User: The target is adenylate kinase from Candidatus Pacearchaeota, with this sequence: MDKYRAIVIFGPPGSGKGTQAKLFPKRYVHFSTGEMCRNVDTSTNLGKRIRERIDAGNLISDGMIVDLLKQNLKKSIESGGYDPNEQIILLDGIPRNPEQAVMISSFIDITAVISLEIPDEEIVKRLLKRAKIEGRPDDASEDIIRNRIKIYNQQTHEVLEMYLGSVIKINGLGTVEEVSARIFSSFSKKSSH
The starting minibinder, which serves as the first reference, is: MKTKYEKYFEEFRKLLFKLIKKELPDKSDEEIKQLARQFAAEEQYNDDDYIYDKLKEFIEKNR

A model of the two together, with the target as the first chain:
């Protein structure tokens, strides 16, 4: 019956979303689907099934990723890493579509959605520079980056429409400190309404 | 047959196929197709900034 309190952070590739998540106060506990998938516990039936699907080259279903989130929340509560009475979940990488948003709403109460906004061409520039591509040897690398941006934009568009009144759009350009300040300044403004 | 997400993810696998084939030209198309599927599935929920670095590492592992 009681739902876990959460906020969601969205950011395209190249946004520094992970860096920003680390700057959140201790009141927030970060749960990342990317990290959960990388660290999947194959001693569990669910974890074994997920690993087998990935190894076969198959996508993880919406039900599987939601069940993985539940398993990680339970494990974190049991270990003392997350105290639902005192702390708020910072969700990263979920929900990615309306189906997932509906599924998690049965046990998570999302009260704010932070969306880091960066122009697509800036993302391409950052990701090519990070990959240390000299800009000439492989057009397919830029195509992959642009495809990943397309996937992100499609996923985010559909999900943000479900949370319109709770969305806080943050200009993701600038230093780590400037972006962090914008995020927390936005919380002050929202709490005053 | 397909949502926009499924279409873009299928495009992702096709782009991976082209890049992997260029780097591993002596592997069969079937092997390269499976490698592209494996990488795409591994990275399905990965939003970090290192996807090209991870692809390079994956290709070297399968050379």
């Amino acid at each position: 019956m009681d739902k876990y309190r959460a906020i969601v952070i969205f950011g395209p590739p190249g946004s520094g979303k992970g860096t920003q998540a680390k700057l959140f106060p201790k009141r927030y506990v970060h749960f990342s689907t990317g990290e959960m998938c990388r660290n999947v516990d194959t001693s569990t039936n669910l974890g074994k099934r997920i690993r087998e699907r990935i190894d076969a080259g198959n996508l993880i279903s919406d039900g599987m990723i939601v069940d993985l989130l539940k398993q990680n929340l339970k494990k974190s509560i049991e270990s003392g890493g997350y105290d639902p009475n005192e702390q708020i979940i910072l969700l990263d990488g979920i929900p990615r579509n309306p189906e997932q948003a509906v599924m998690i709403s049965s046990f998570i109460d999302i009260t704010a959605v932070i969306s880091l906004e960066i122009p697509d061409e800036e993302i391409v520039k950052r990701l090519l520079k990070r990959a240390k591509i000299e800009g000439r040897p492989d057009d397919a690398s830029e195509d992959i980056i642009r495809n990943r941006i397309k996937i992100y934009n499609q996923q985010t568009h559909e999900v943000l429409e479900m949370y319109l009144g709770s969305v806080i759009k943050i200009n993701g350009l600038g230093t780590v400190e400037e972006v962090s300040a914008r995020i927390f300044s936005s919380f002050s403004k929202k709490s005053s309404h | 047959m397909k949502t926009k997400y499924e279409k873009y993810f299928e495009e992702f696998r096709k782009l991976l196929f082209k890049l992997i084939k260029k780097e591993l030209p002596d592997k069969s198309d079937e092997e390269i197709k499976q490698l592209a599927r494996q990488f795409a599935a591994e990275e399905q929920y990965n939003d970090d900034d290192y996807i090209y670095d991870k692809l390079k590492e994956f290709i070297e592992k399968n050379r």
All structures and effects discussed here are computed from modelled interfaces, not measured by experiment.

User: What does F12L+E42Q+Q44R do? Phe12 is in the binder's helix 1, Glu42 in helix 2, and Gln44 in the loop that follows.

Advisor: This design is computed to be unfavorable, so the reference stays. The binder's Phe12 rests against the target's Ile144 and Arg148, whereas Leu12 meets Asn147. Glu42 forms a salt bridge with the target's Arg51 that neutral Gln42 cannot. The Gln44 side chain hydrogen-bonds to the backbone of the target's Ile60; Arg44 gives that up and sits near Arg96, another positive charge. Poorer charge pairing probably contributes, but the three substitutions cannot be separated.

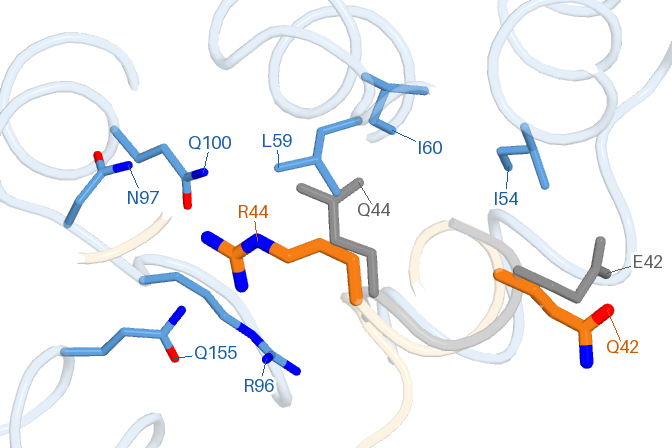
Close-up of Q44R and E42Q, with the old side chains in gray, the new ones in orange and target residues such as Ile54, Leu59 and Arg96 in blue. Only one of the repeated predictions is pictured each time, with dashes for its possible hydrogen bonds; the text follows the consensus of the predictions, so the two can differ.

User: Next, take Y45D alone. Tyr45 is in the same loop, after helix 2.

Advisor: On its own, this substitution is computed to be unfavorable, and the reference is unchanged. Tyr45 lies against the target's Thr33, Cys37, Ile60, Ile65 and Arg96, and hydrogen-bonds to Gln100. Asp45 gains a salt bridge with Arg96 and hydrogen bonds at Thr33 and Gly34, yet loses both isoleucines and Gln100. The likely reason is that a small, charged side chain cannot replace the tyrosine's broad aromatic surface.

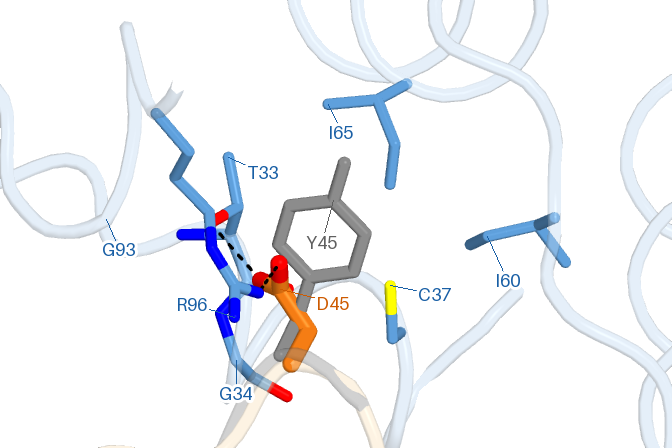
Close-up of Y45D beside the target's Thr33, Cys37, Ile60, Ile65 and Arg96.

User: How does D49S+K56E compare? Asp49 is further along the loop and Lys56 is in helix 3.

Advisor: The pair is computed to be neutral, so it is not carried forward. Asp49 has a salt bridge with the target's Arg130 and a side-chain hydrogen bond to the backbone of Gly14; Ser49 keeps neither and leans on Pro13 instead. Meanwhile, Lys56 makes only slight contact with the target's Ala131, while Glu56 pairs with Arg136. One salt bridge may roughly offset the other.

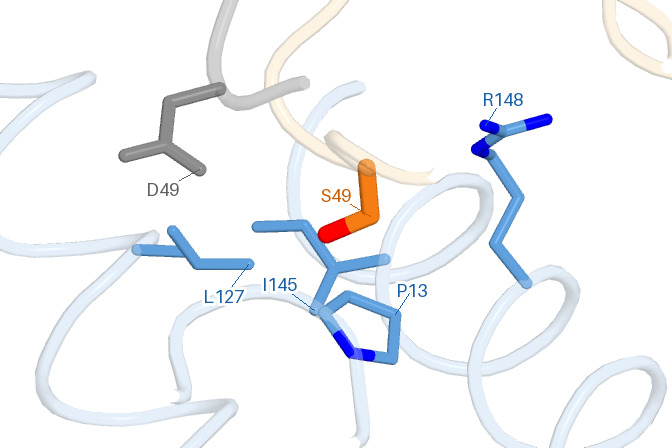
Close-up of D49S, the old binder laid onto the new pose, near the target's Pro13, Leu127, Ile145 and Arg148.

User: And K22E, near the end of helix 1?

Advisor: This one is also computed to be neutral, and the reference stays. Lys22 only grazes the target's Asp138, and Glu22 has no lasting contact at all. Reversing the charge next to an aspartate could be costly, but the original contact is so light that little seems to be at stake.

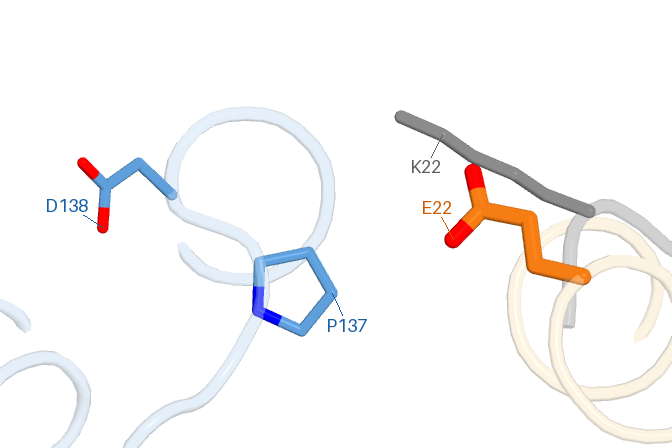
Close-up of K22E near the target's Pro137 and Asp138.

User: What about R37N+E43T+Y45E, two substitutions in helix 2 and one in the loop?

Advisor: Together they are computed to be unfavorable; none is kept. The Arg37 side chain hydrogen-bonds to the target's Asn58 and to the backbone of Gly57, while the shorter Asn37 only touches Gly57. Position 43 keeps its backbone hydrogen bond to Arg148 with either residue. Glu45 gains a salt bridge with Arg96 but loses the tyrosine's contact with Ile60 and its hydrogen bond to Gln100. As with Asp45, the added charge does not appear to make up for the lost aromatic ring, though Arg37 may matter too.

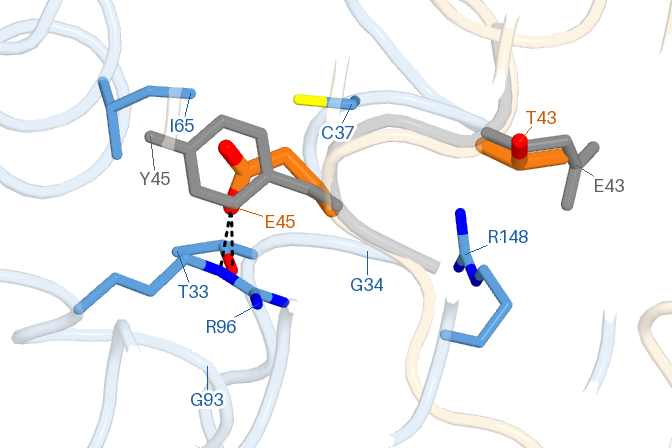
Close-up of Y45E and E43T near the target's Thr33, Cys37, Ile65, Arg96 and Arg148.

User: Does Y8G+F12I+Y45F fare differently? The first two are in helix 1.

Advisor: This design is computed to be unfavorable, and the reference holds. Tyr8 covers the target's Lys150, Ile151 and Gln154, but Gly8 has almost no contact. Ile12 shifts from Ile144 and Arg148 to Asn147 and Ile151. Phe45 keeps its neighbors Thr33, Cys37, Ile60, Ile65 and Arg96 but, lacking the hydroxyl, loses the hydrogen bond to Gln100. Lost surface and lost polarity may both count; the design does not show which dominates.

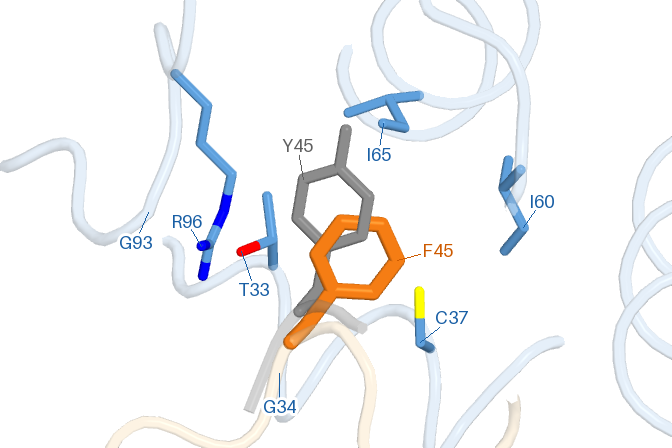
Close-up of Y45F near the target's Thr33, Cys37, Ile60, Ile65 and Arg96.

User: Now F9M, also in helix 1.

Advisor: This substitution is computed to be favorable, and the design with Met9 becomes the reference. Both Phe9 and Met9 rest on the target's Leu59, so the direct contact does not explain the gain. Elsewhere, the binder's Tyr52 picks up Ile145 and a side-chain hydrogen bond to the backbone of Ser141, which may help.

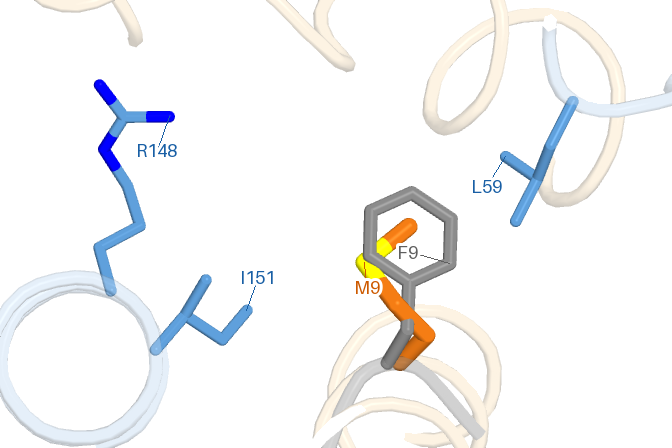
Close-up of F9M near the target's Leu59, Arg148 and Ile151.

User: With Met9 in place, what does Y5S+K54E do? Tyr5 is early in helix 1, Lys54 in helix 3.

Advisor: The pair is computed to be unfavorable and is dropped. Tyr5 lies against the target's Ile151 and Gln155; Ser5 offers only faint contact with Gln154 and Gln155. Lys54 sits near Arg38, a like charge, and Glu54 has no steady contact. Losing the tyrosine's surface probably outweighs any relief from that repulsion.

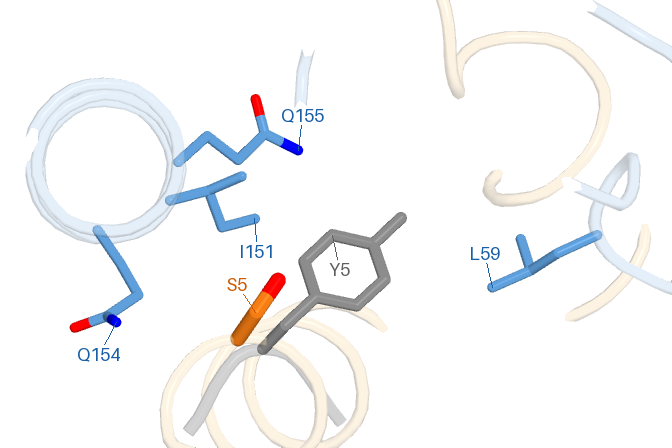
Close-up of Y5S near the target's Leu59, Ile151, Gln154 and Gln155.

User: And A41V+K56R, in helices 2 and 3?

Advisor: The result is computed to be neutral, so the reference stays. Ala41 touches the target's Ile54 and Gly57, and the larger Val41 also reaches Asn58 and Leu59. However, Met9 loses Leu59 and Arg37 loses its hydrogen bond to Asn58, which may cancel the gain. Arg56 adds only a glancing contact with Ala131.

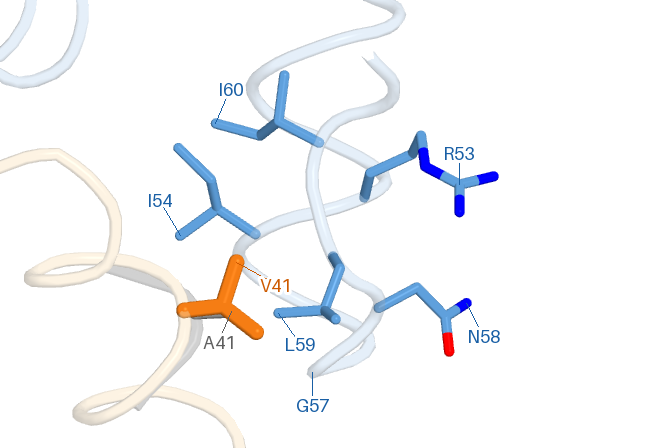
Close-up of A41V near the target's Ile54, Gly57, Asn58 and Leu59.

User: How about L19K+D47E, one in helix 1 and one in the loop?

Advisor: This design, too, is computed to be neutral and is not adopted. Leu19 contacts the target's Ala140 and Ile144; Lys19 trades them for a salt bridge with Asp138. Glu47 preserves the salt bridges that Asp47 makes with Lys17 and Arg96, and also its closeness to Asp92, a like charge. A new charge pair may offset the lost greasy contact.

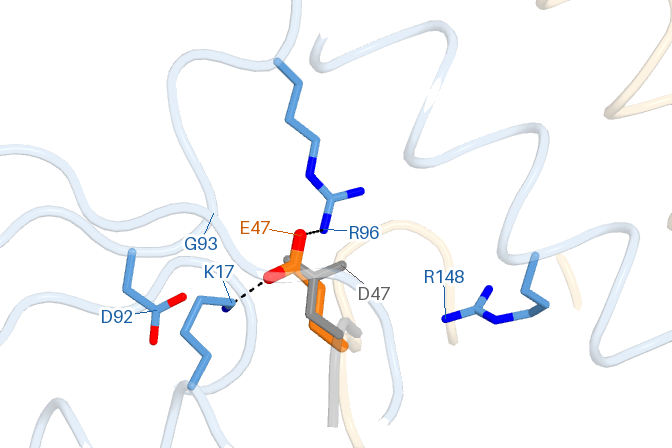
Close-up of D47E near the target's Lys17, Asp92 and Arg96.

User: What if Leu15, in the middle of helix 1, is enlarged by L15F?

Advisor: That is computed to be unfavorable, leaving the reference as it was. Leu15 fits against the target's Asp143 and Ile144, while Phe15 reaches Ala140, Ser141 and Ile144. Nearby, Tyr5 loses Ile151, and Tyr8 loses Lys150 and its backbone hydrogen bond to Asn147. The larger ring may be disturbing its neighbors.

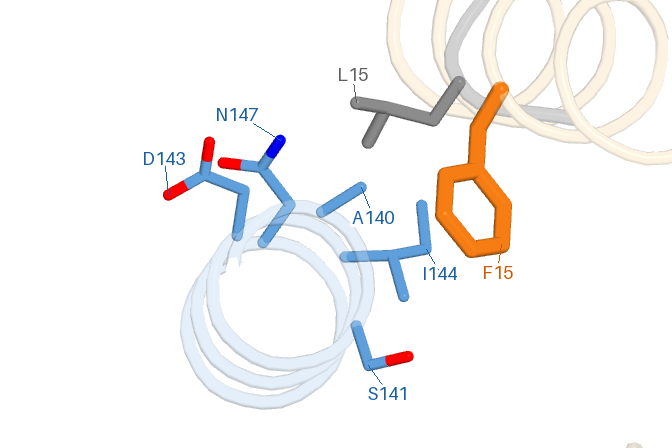
Close-up of L15F near the target's Ala140, Ser141, Asp143, Ile144 and Asn147.

User: Consider Y8G+Y52F, in helices 1 and 3.

Advisor: The pair is computed to be favorable, and both substitutions enter the reference. Gly8 loses the tyrosine's contacts with the target's Lys150, Ile151 and Gln154 but keeps the backbone hydrogen bond to Asn147. Phe52 gives up a hydrogen bond to the backbone of Ser141 and spreads over Ala131, Ile133, Ser141, Ile144 and Ile145. A fully nonpolar ring probably suits this largely greasy patch, though the pair does not isolate either substitution.

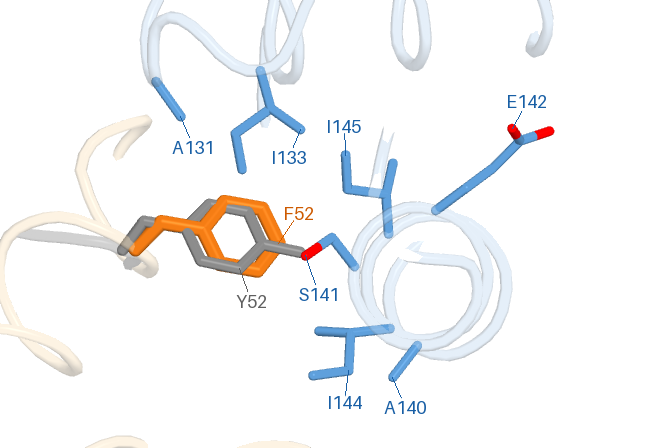
Close-up of Y52F near the target's Ala131, Ile133, Ser141, Ile144 and Ile145.

User: On that reference, what does K4R+E43G+K54D do, with one substitution in each helix?

Advisor: It is computed to be favorable, and all three are carried forward. Arg4 keeps the positive charge and the contact with the target's Gln154. Glu43 has only a faint contact with Arg148, which Gly43 gives up. Asp54 removes the like charge that Lys54 places near Arg38, and that relief is a plausible contributor, but the credit cannot be assigned.

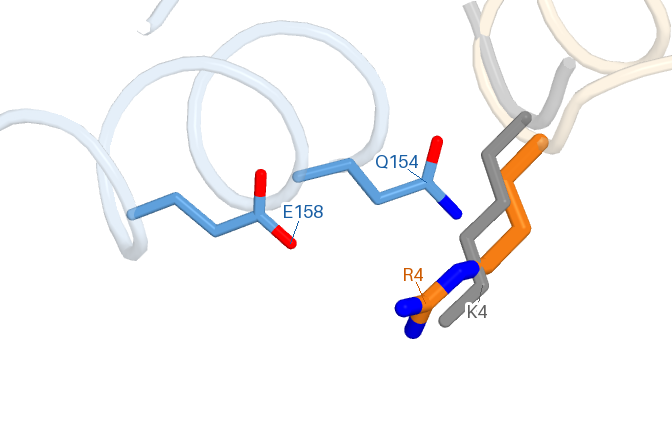
Close-up of K4R near the target's Gln154 and Glu158.

User: Then Y45S+F52D, in the loop and helix 3?

Advisor: This design is computed to be strongly unfavorable, so the reference stays. Tyr45 and Phe52 both cover greasy parts of the target, around Ile65 and around Ile133, Ile144 and Ile145. Small, polar Ser45 and charged Asp52 probably cannot do so. The model does not place the new design reliably, so its contacts cannot be read.

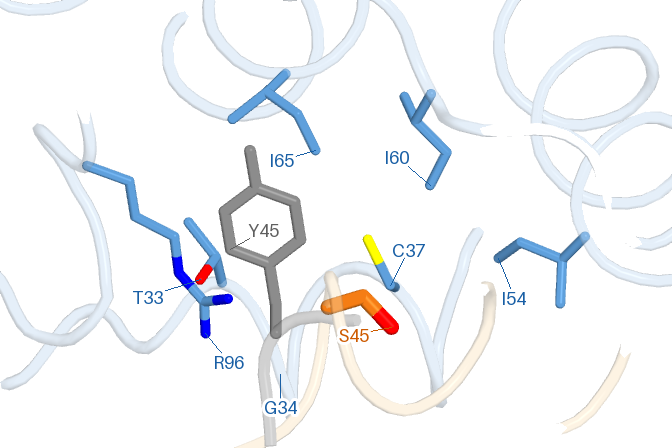
Close-up of Y45S near the target's Thr33, Cys37, Ile60, Ile65 and Arg96.

User: And Q38N+Q44W+N46E, in helix 2 and the loop?

Advisor: The combination is computed to be strongly unfavorable and is rejected. The Gln38 side chain hydrogen-bonds to the backbone of the target's Asp55, which the shorter Asn38 fails to do. Trp44 gains Ile151 and Gln155 but loses the side-chain hydrogen bond to the backbone of Ile60. Glu46 even gains a salt bridge with Arg38. The lost hydrogen bonds may matter, but the contacts do not fully explain so large a drop.

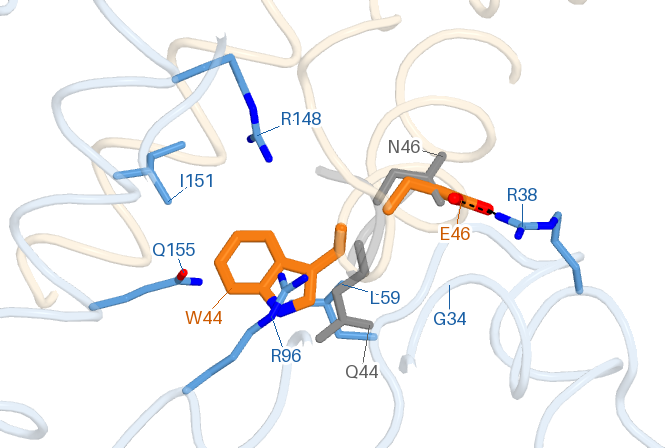
Close-up of Q44W and N46E near the target's Arg38, Leu59, Arg96, Ile151 and Gln155.

User: Which design is best overall?

Advisor: It is the reference carrying K4R+Y8G+F9M+E43G+Y52F+K54D, computed to be strongly favorable relative to the start: MKTRYEKGMEEFRKLLFKLIKKELPDKSDEEIKQLARQFAAEGQYNDDDYIFDDLKEFIEKNR

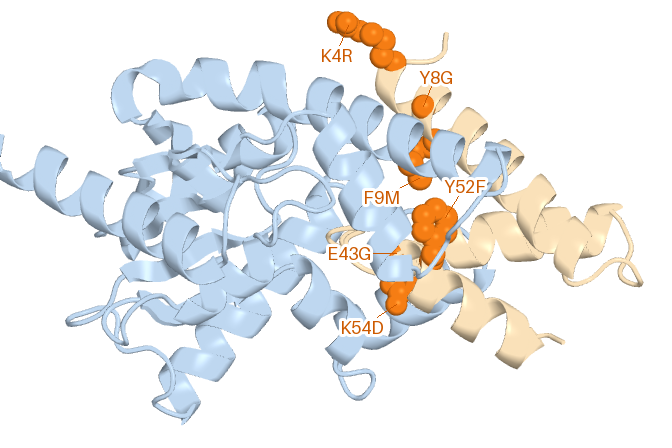
The whole final complex, with the target in pale blue, the binder in pale orange and the side chains that differ from the start as orange spheres.

User: So what does this target want from a binder?

Advisor: The predictions favor a tyrosine at position 45, where the ring covers Thr33, Cys37 and Ile65 and the hydroxyl reaches Gln100. Asp is unfavorable there alone, and Glu, Phe and Ser are unfavorable in combinations. Helix 1 favors nonpolar side chains facing the target: Met9 over Phe9, and Leu15 over the bulkier Phe15. Phe12 and Tyr5 also look worth keeping, though their replacements were never tested alone. Position 52 seems to want a nonpolar ring against Ile133, Ile144 and Ile145.

Around these, Arg37, Gln38, Glu42 and Gln44 supply hydrogen bonds or charge pairing that the combined designs suggest keeping. Position 8 tolerates glycine in the best design. Lys22 appears replaceable, and positions 19, 41, 47, 49 and 56 accept some substitutions without a predicted net change, at least in the pairs tried. What to avoid is a small or charged residue in place of Tyr45, extra bulk at Leu15, and, more tentatively, positive charge near Arg38 or Arg96.